# Design review: a minibinder for the Cupin 2 conserved barrel domain-containing protein

Target sequence: MSDLLTAYADLDAEIEIQKDGTISKTLYQDDSLKVVLFGFDAGQELSEHTAAVPAMLQFLDGDATVTLGEKTIDAAANTFVHMTAKLPHSITANKPTKMLLMLLKGAKPNG

Starting binder sequence: NGLYPFSFTEEKPEETQENAIKAIEENAKSEKERKKWLRLFEKGRKSLPLLKAFVIELIKHFLF

This is the structural model for those sequences.
């Protein structure tokens, strides 16, 4: 019953950027979905990696360079990204940056 | 602040270490995985650069 509803009126208020820090906060998780809020200080990086499941990135504030396979984009507030499972990606914060990660753990074909 | 398991900040190394242990204990799927990552933690805690690198590997492995 305690997990029937998860809501945040202001995601920006849920995390505070830490000096020279990479902060993450899991906002929700069940068998099908994980939602994580990230706060990166300027210069912080998640170097190239993959997720085993499809993922979405929603940028709330900041300025980041995002690599997505062979593409590179500049991300800012309102930038949205969807990635298929196992797509190599990296995130480098050029300024203090807040980003929402959503992982679709149950989103597999026929299964 | 900084109570989140998958977090690093240069200014709070003791809290970063405690959070890393929590992350491993809450997310490892077997005792073998838990022991592996705790051994890696003992190596990572020896300096701030090593601790930062270790936490980034935790994020990549357990969050993604």
């Amino acid at each position: 019953m305690s997990d029937l509803l998860t809501a945040y009126a202001d995601l920006d208020a849920e995390i505070e950027i830490q000096k020279d820090g990479t902060i993450s906060k899991t906002l929700y998780q069940d068998d099908s979905l994980k939602v994580v809020l990230f706060g990166f200080d300027a210069g912080q990086e998640l170097s190239e990696h993959t997720a085993a499941v499809p993922a979405m990135l929603q940028f709330l504030d900041g300025d980041a360079t995002v690599t997505l396979g062979e593409k590179t984009i500049d991300a800012a507030a309102n930038t949205f990204v969807h990635m298929t499972a196992k797509l190599p990606h990296s995130i480098t914060a050029n300024k203090p940056t807040k980003m929402l990660l959503m992982l679709l753990k149950g989103a597999k074909p026929n299964g | 602040n900084g109570l989140y398991p998958f977090s690093f900040t240069e200014e709070k190394p003791e809290e970063t270490q405690e959070n890393a242990i929590k992350a491993i204990e809450e997310n490892a799927k077997s005792e073998k995985e838990r022991k592996k990552w705790l051994r890696l933690f003992e190596k990572g805690r020896k300096s701030l650069p090593l601790l930062k690198a270790f936490v980034i590997e935790l994020i990549k492995h357990f969050l993604f």

All structures and binding effects were computed, not measured.

## 1. p.Phe64Val

Carrying p.Phe64Val, the modelled complex appeared less stable than the starting design, which remained the reference. The binder's terminal Phe64 had rested against target Phe38, Leu46, His49, Ala51 and Leu101, with a backbone hydrogen bond to Ala52. Valine reached only His49 and Ala51, and was probably too short for this largely hydrophobic pocket.

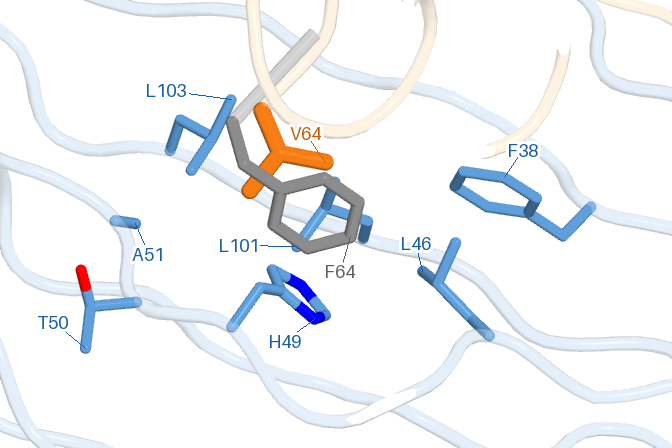
p.Phe64Val, with the old side chain gray, the new one orange, and target residues including Phe38, Leu46 and His49 blue. The close-ups each come from a single predicted structure, whose polar contacts are dashed; the text follows the consensus of the predictions, so the two can differ.

## 2. p.Leu3Phe and p.Ile56Lys

Swapped into the reference, p.Leu3Phe and p.Ile56Lys boosted predicted binding, and both were carried forward. In the binder's third helix, Lys56 kept isoleucine's contact with target Leu46, added Thr22, and hydrogen-bonded to Gln44 and the Glu45 backbone, although binder Thr9 lost its bond to target Lys19. Strand position 3 made no lasting contact either way, so lysine was the likelier contributor, though it was not tested alone.

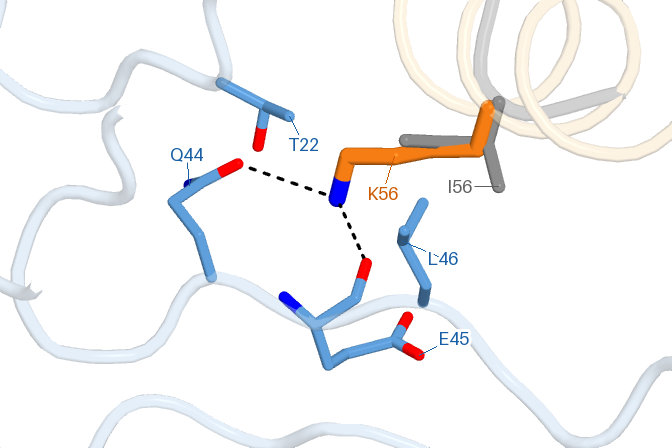
p.Ile56Lys beside target Thr22, Gln44, Glu45 and Leu46.

## 3. p.Glu10His and p.Phe64Met

With p.Glu10His and p.Phe64Met, the predicted grip on the target was looser. In the binder's loop, His10 removed a like charge near target Asp20 but made little contact. Met64 stayed in the pocket yet lost target Ala51 and His89, suggesting that a flexible chain replaced the ring imperfectly.

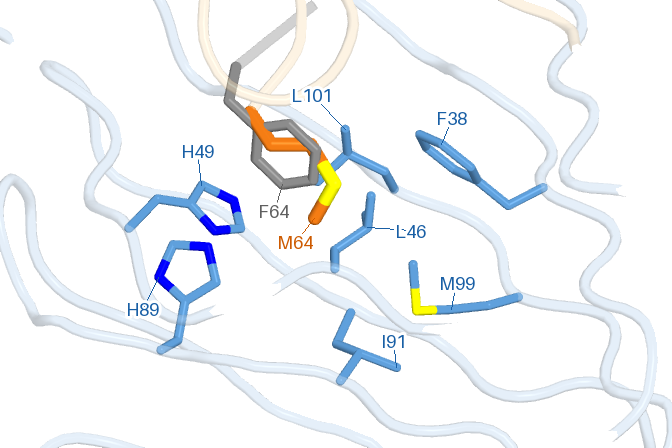
p.Phe64Met among target Phe38, Leu46, His49, His89 and Leu101.

## 4. p.Lys60His and p.Leu63Tyr

The variant with p.Lys60His and p.Leu63Tyr was predicted to bind far less avidly. In the reference's third helix, Lys60 hydrogen-bonded to target Ser47 and lay against His49, while binder Leu63 met target Val36 and Phe38. The variant could not be placed reliably, so crowding by the new rings was only a conjecture.

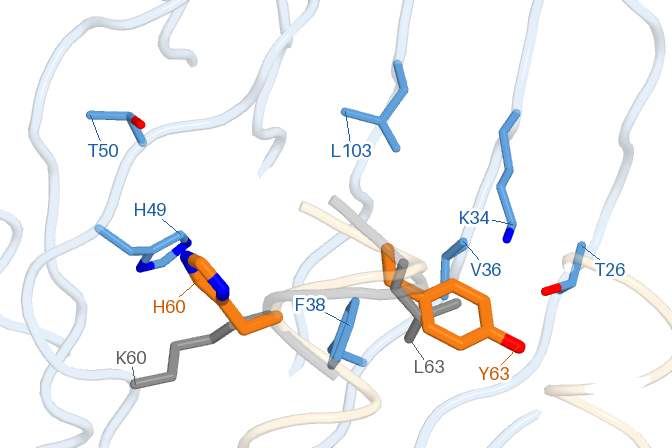
p.Leu63Tyr and p.Lys60His with target Lys34, Val36, Phe38 and His49.

## 5. p.Ser7Asn, p.Leu40Lys and p.Lys56Asp

Introducing p.Ser7Asn, p.Leu40Lys and p.Lys56Asp sharply lowered predicted affinity. Binder Asp56 bonded to target Ser47 but gave up all of lysine's contacts, plausibly for lack of reach. Binder Asn7 lost serine's bond to the target Ser24 backbone, and position 40, in the second helix, stayed off the interface. Their separate costs were unresolved.

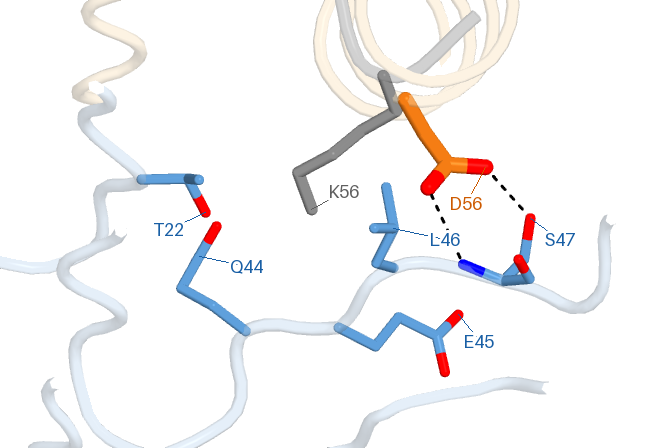
p.Lys56Asp near target Thr22, Gln44, Glu45, Leu46 and Ser47.

## 6. p.Phe6Met, p.Glu10Asp and p.Phe64Leu

The computed effect of p.Phe6Met, p.Glu10Asp and p.Phe64Leu on binding was detrimental. Binder Met6 still bonded to target Ser24 through its backbone, binder Asp10 only grazed target Asp20, and binder Leu64 lost target Ala51 and His89. The binder also shifted, detaching its Lys56 from target Thr22 and Gln44, so the cost may have been spread widely.

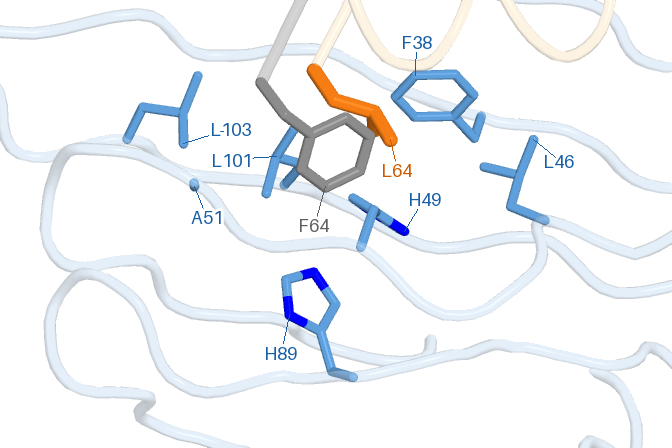
p.Phe64Leu among target Phe38, Leu46, His49, Ala51 and His89.

## 7. p.Lys60Glu, p.Phe62Gln and p.Leu63Trp

Carrying p.Lys60Glu, p.Phe62Gln and p.Leu63Trp, the modelled complex appeared far less stable. The backbones of binder Phe62 and Leu63 had bonded to target Lys34, but the variant gave no trustworthy arrangement for comparison. As in variant 4, losing binder Lys60 or enlarging position 63 was a plausible cause.

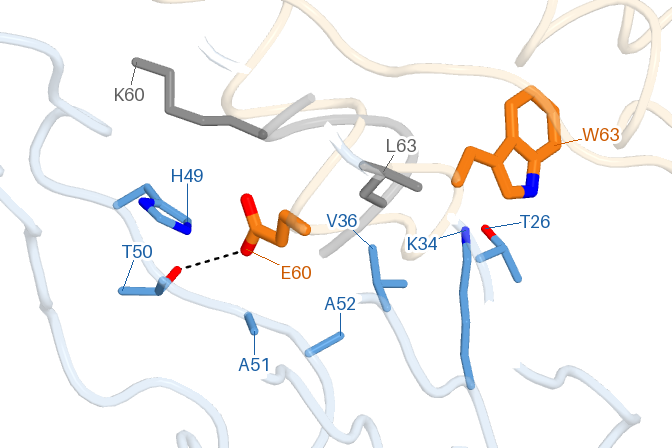
p.Leu63Trp and p.Lys60Glu with target Lys34, Val36 and His49.

## 8. p.Ser47Gly

Swapped into the reference, p.Ser47Gly impaired predicted binding. This binder loop position had no persistent target contact with either residue, so the contacts did not explain the result. Glycine may have loosened the binder's fold.

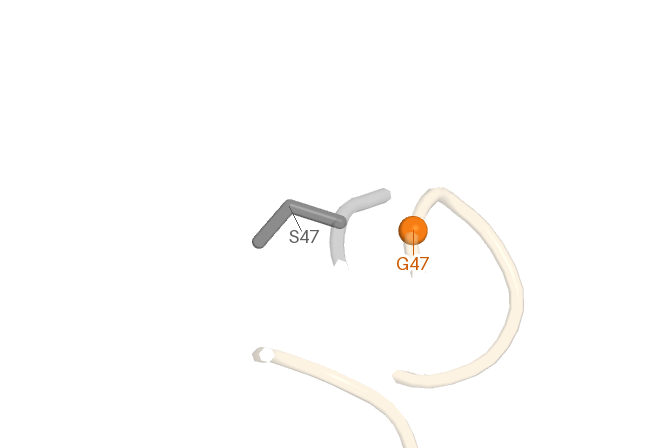
p.Ser47Gly, with no target residue close enough to draw.

## 9. p.Phe3Leu, p.Phe8Trp and p.Lys56Leu

With p.Phe3Leu, p.Phe8Trp and p.Lys56Leu, the predicted grip was looser. Binder Leu3 stayed clear of the target, while Trp8 in the binder's loop kept the backbone bond to target Thr22 and added contact with Gly21. Binder Leu56 could not make lysine's hydrogen bonds and only brushed the target, a likely but unisolated cause.

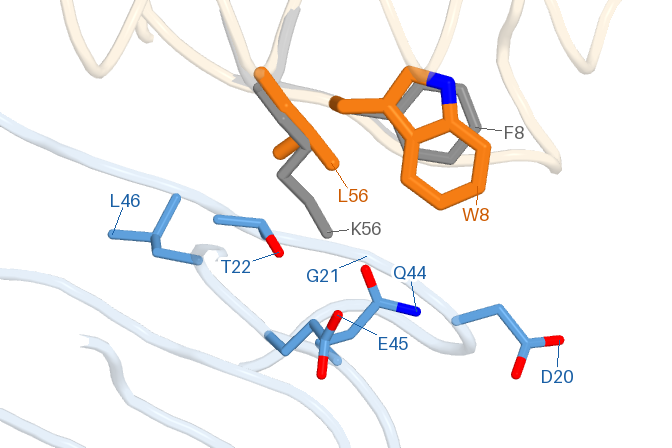
p.Phe8Trp and p.Lys56Leu near target Gly21, Thr22, Gln44 and Leu46.

## 10. p.Pro5Ala, p.Glu10Pro and p.Lys36Glu

The variant with p.Pro5Ala, p.Glu10Pro and p.Lys36Glu was expected to bind more avidly and became the reference. Binder Pro10 settled against target Asp20 and Gly21, where glutamate had put two negative charges together. That relief may have helped, although binder positions 5 and 36, which lacked steady contacts, could have acted indirectly.

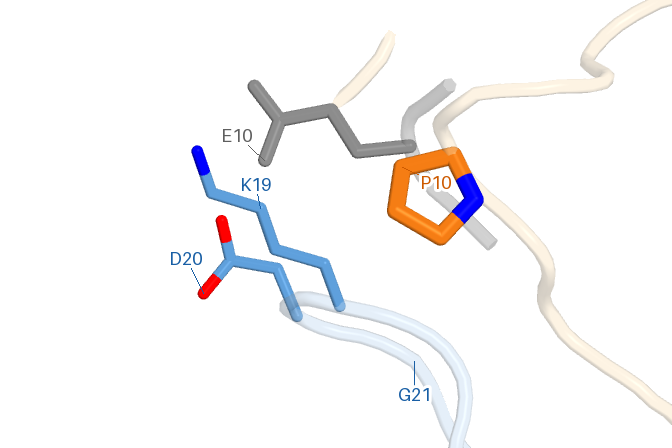
p.Glu10Pro beside target Lys19, Asp20 and Gly21.

## 11. p.Pro13Phe

Introducing p.Pro13Phe raised predicted affinity, and the mutation was carried forward. Neither residue at this site in the first helix engaged the target, but the binder moved and its strand changed register. Binder Tyr4 replaced Phe6 as the partner of target Ser24, while binder Gly2, Phe6 and Phe8 paired with target Thr26, Thr22 and Asp20, respectively. The benefit seemed indirect, perhaps from lifting proline's backbone constraint.

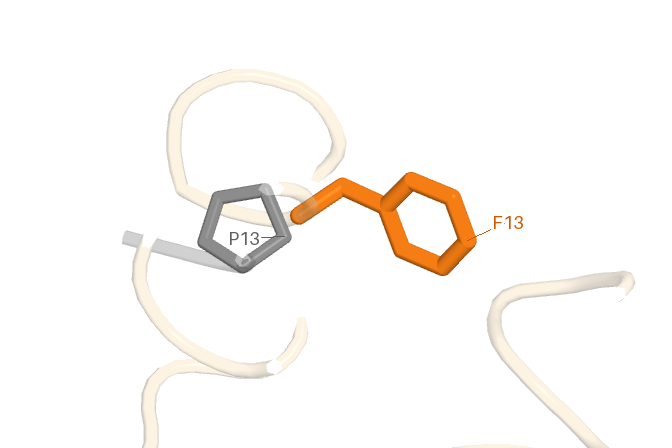
p.Pro13Phe, with no target residue within drawing distance.

## 12. p.Phe6Lys and p.Phe64Leu

The computed effect of p.Phe6Lys and p.Phe64Leu on binding was strongly detrimental. Binder Phe6 had lain against target Thr22, and binder Phe64 had filled the pocket, now including target Ile91. No dependable binding mode emerged, possibly because both ends of the interface lost an aromatic ring at once.

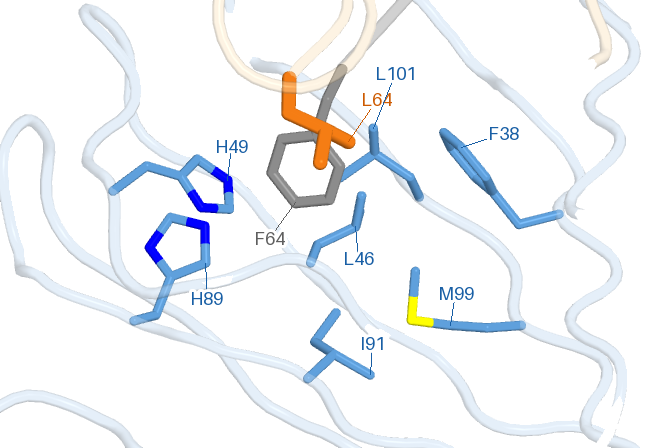
p.Phe64Leu with target Phe38, Leu46, His49, His89 and Ile91.

## 13. p.Phe3Gln and p.Phe64Leu

Carrying p.Phe3Gln and p.Phe64Leu, the modelled complex appeared less stable. Binder Gln3 preserved the contacts that phenylalanine now made with target Ile23 and Lys25. Binder Leu64 lost target His89, Ile91 and Leu101, again suggesting an underfilled pocket, though glutamine could also have contributed.

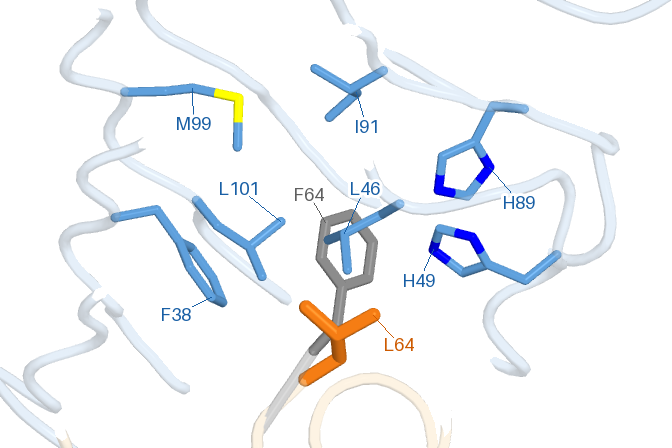
p.Phe64Leu among target Phe38, His89, Ile91 and Leu101.

## 14. p.Ala5Glu

Swapped into the reference, p.Ala5Glu left predicted binding about the same and was not retained. On the binder's strand, Glu5 kept contact with target Ile23 but lost Gln18. Binder Phe6 and Phe8 also shed some packing, without evident cost.

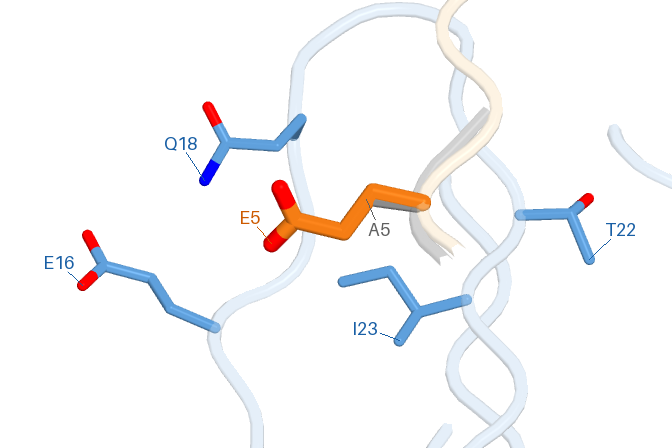
p.Ala5Glu near target Glu16, Gln18, Thr22 and Ile23.

## 15. p.Phe62Glu

The p.Phe62Glu variant's predicted grip was no tighter or looser, and the reference stood. Binder Glu62 lost the backbone bond to target Lys34 and only skimmed that residue, forming no salt bridge despite the opposite charges. The bond seemed dispensable.

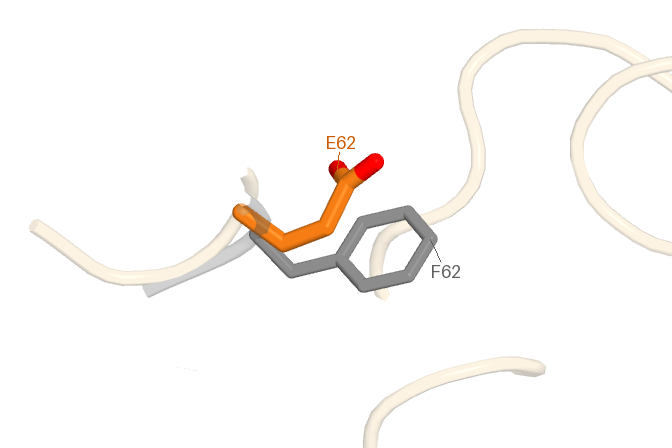
p.Phe62Glu, with no target residue near enough to show.

## 16. p.Phe8Leu

The p.Phe8Leu variant was expected to bind less avidly. Binder Leu8 kept the backbone bond to target Asp20 but lost the ring's packing against Asp20, Gly21 and Gln44. Binder Lys56 also traded its hydrogen bonds for a salt bridge with target Glu45, suggesting that the ring had helped position it.

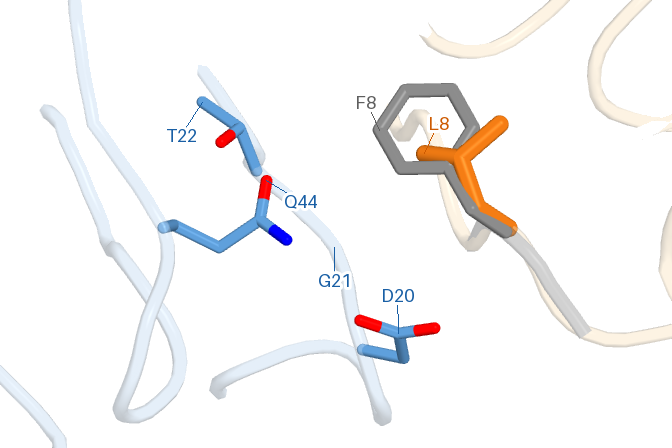
p.Phe8Leu beside target Asp20, Gly21, Thr22 and Gln44.

## 17. p.Tyr4Phe

Introducing p.Tyr4Phe kept predicted affinity about level, and the reference retained tyrosine. Both binder residues paired with target Ser24 through the backbone, so the hydroxyl appeared unnecessary.

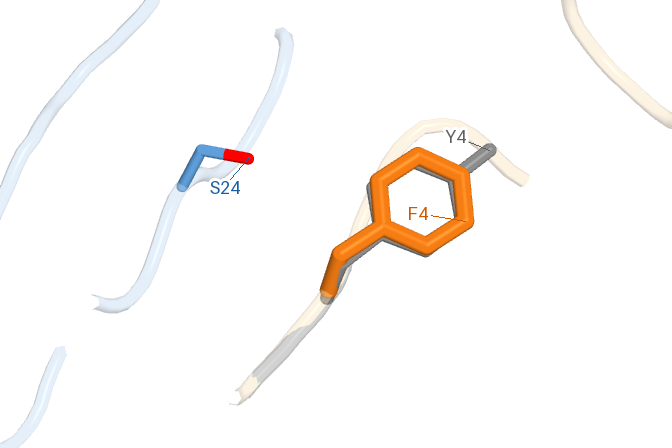
p.Tyr4Phe next to target Ser24.

## 18. p.Gly2Asn, p.Lys60Thr and p.Phe62Trp

The computed effect of p.Gly2Asn, p.Lys60Thr and p.Phe62Trp on binding was severely detrimental. Binder Asn2 and Trp62 kept the backbone bonds to target Thr26 and Lys34. Binder Thr60 touched target Leu46 and His49 but lost the bond to Ser47, while binder Lys56 lost its bonds to target Thr22 and Gln44. These polar losses may have mattered, though no mutation was isolated.

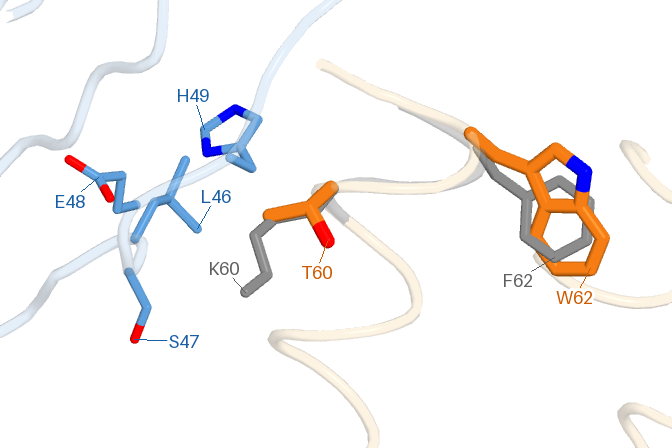
p.Lys60Thr and p.Phe62Trp with target Leu46, Ser47, Glu48 and His49.

## 19. p.Tyr4Lys

Carrying p.Tyr4Lys, the modelled complex appeared far less stable. The backbone bond to target Ser24 survived, leaving the drop unexplained by contacts. Since phenylalanine was tolerated, an aromatic ring here may have supported the binder's own structure.

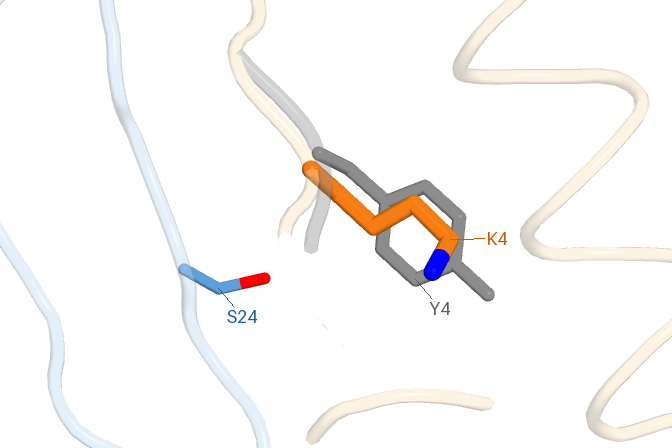
p.Tyr4Lys next to target Ser24.

## The final design and what the predictions favored

Variant 11 was the best overall, with a confidently modelled interface and far better predicted binding than the start. It carried p.Leu3Phe, p.Pro5Ala, p.Glu10Pro, p.Pro13Phe, p.Lys36Glu and p.Ile56Lys.

Final binder sequence: NGFYAFSFTPEKFEETQENAIKAIEENAKSEKERKEWLRLFEKGRKSLPLLKAFVKELIKHFLF

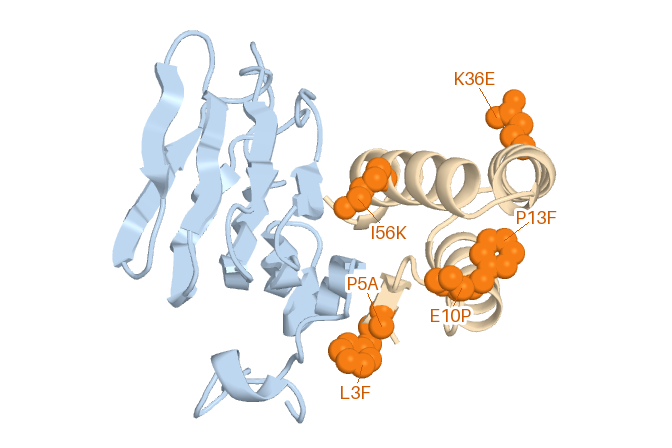
The whole final complex, with the target pale blue, the binder pale orange, and side chains that differ from the start as orange spheres.

The predictions favored a binder that held this target with a strand and a helix. Binder positions 2, 4, 6 and 8 paired backbone to backbone with target Thr26, Ser24, Thr22 and Asp20. Single mutations supported aromatic side chains at binder positions 4 and 8 and, away from the interface, phenylalanine over proline at 13 and serine over glycine at 47. Proline at 10, replacing an acid near target Asp20, was favored as part of a combination.

On the helical side, binder Ile59 supplied hydrophobic contact with target Phe38 and Leu46, and the terminal Phe64 occupied their pocket. The long, hydrogen-bonding lysines at binder positions 56 and 60 appeared to suit target Thr22, Gln44, Glu45 and Ser47, though that evidence came from combined mutations. Binder positions 5 and 62 tolerated glutamate.

The predictions disfavored lysine at binder position 4, leucine at 8, and every variant with valine, methionine or leucine at 64. All variants that replaced Lys60 fared far worse, including those that also put a bulky aromatic residue at 63.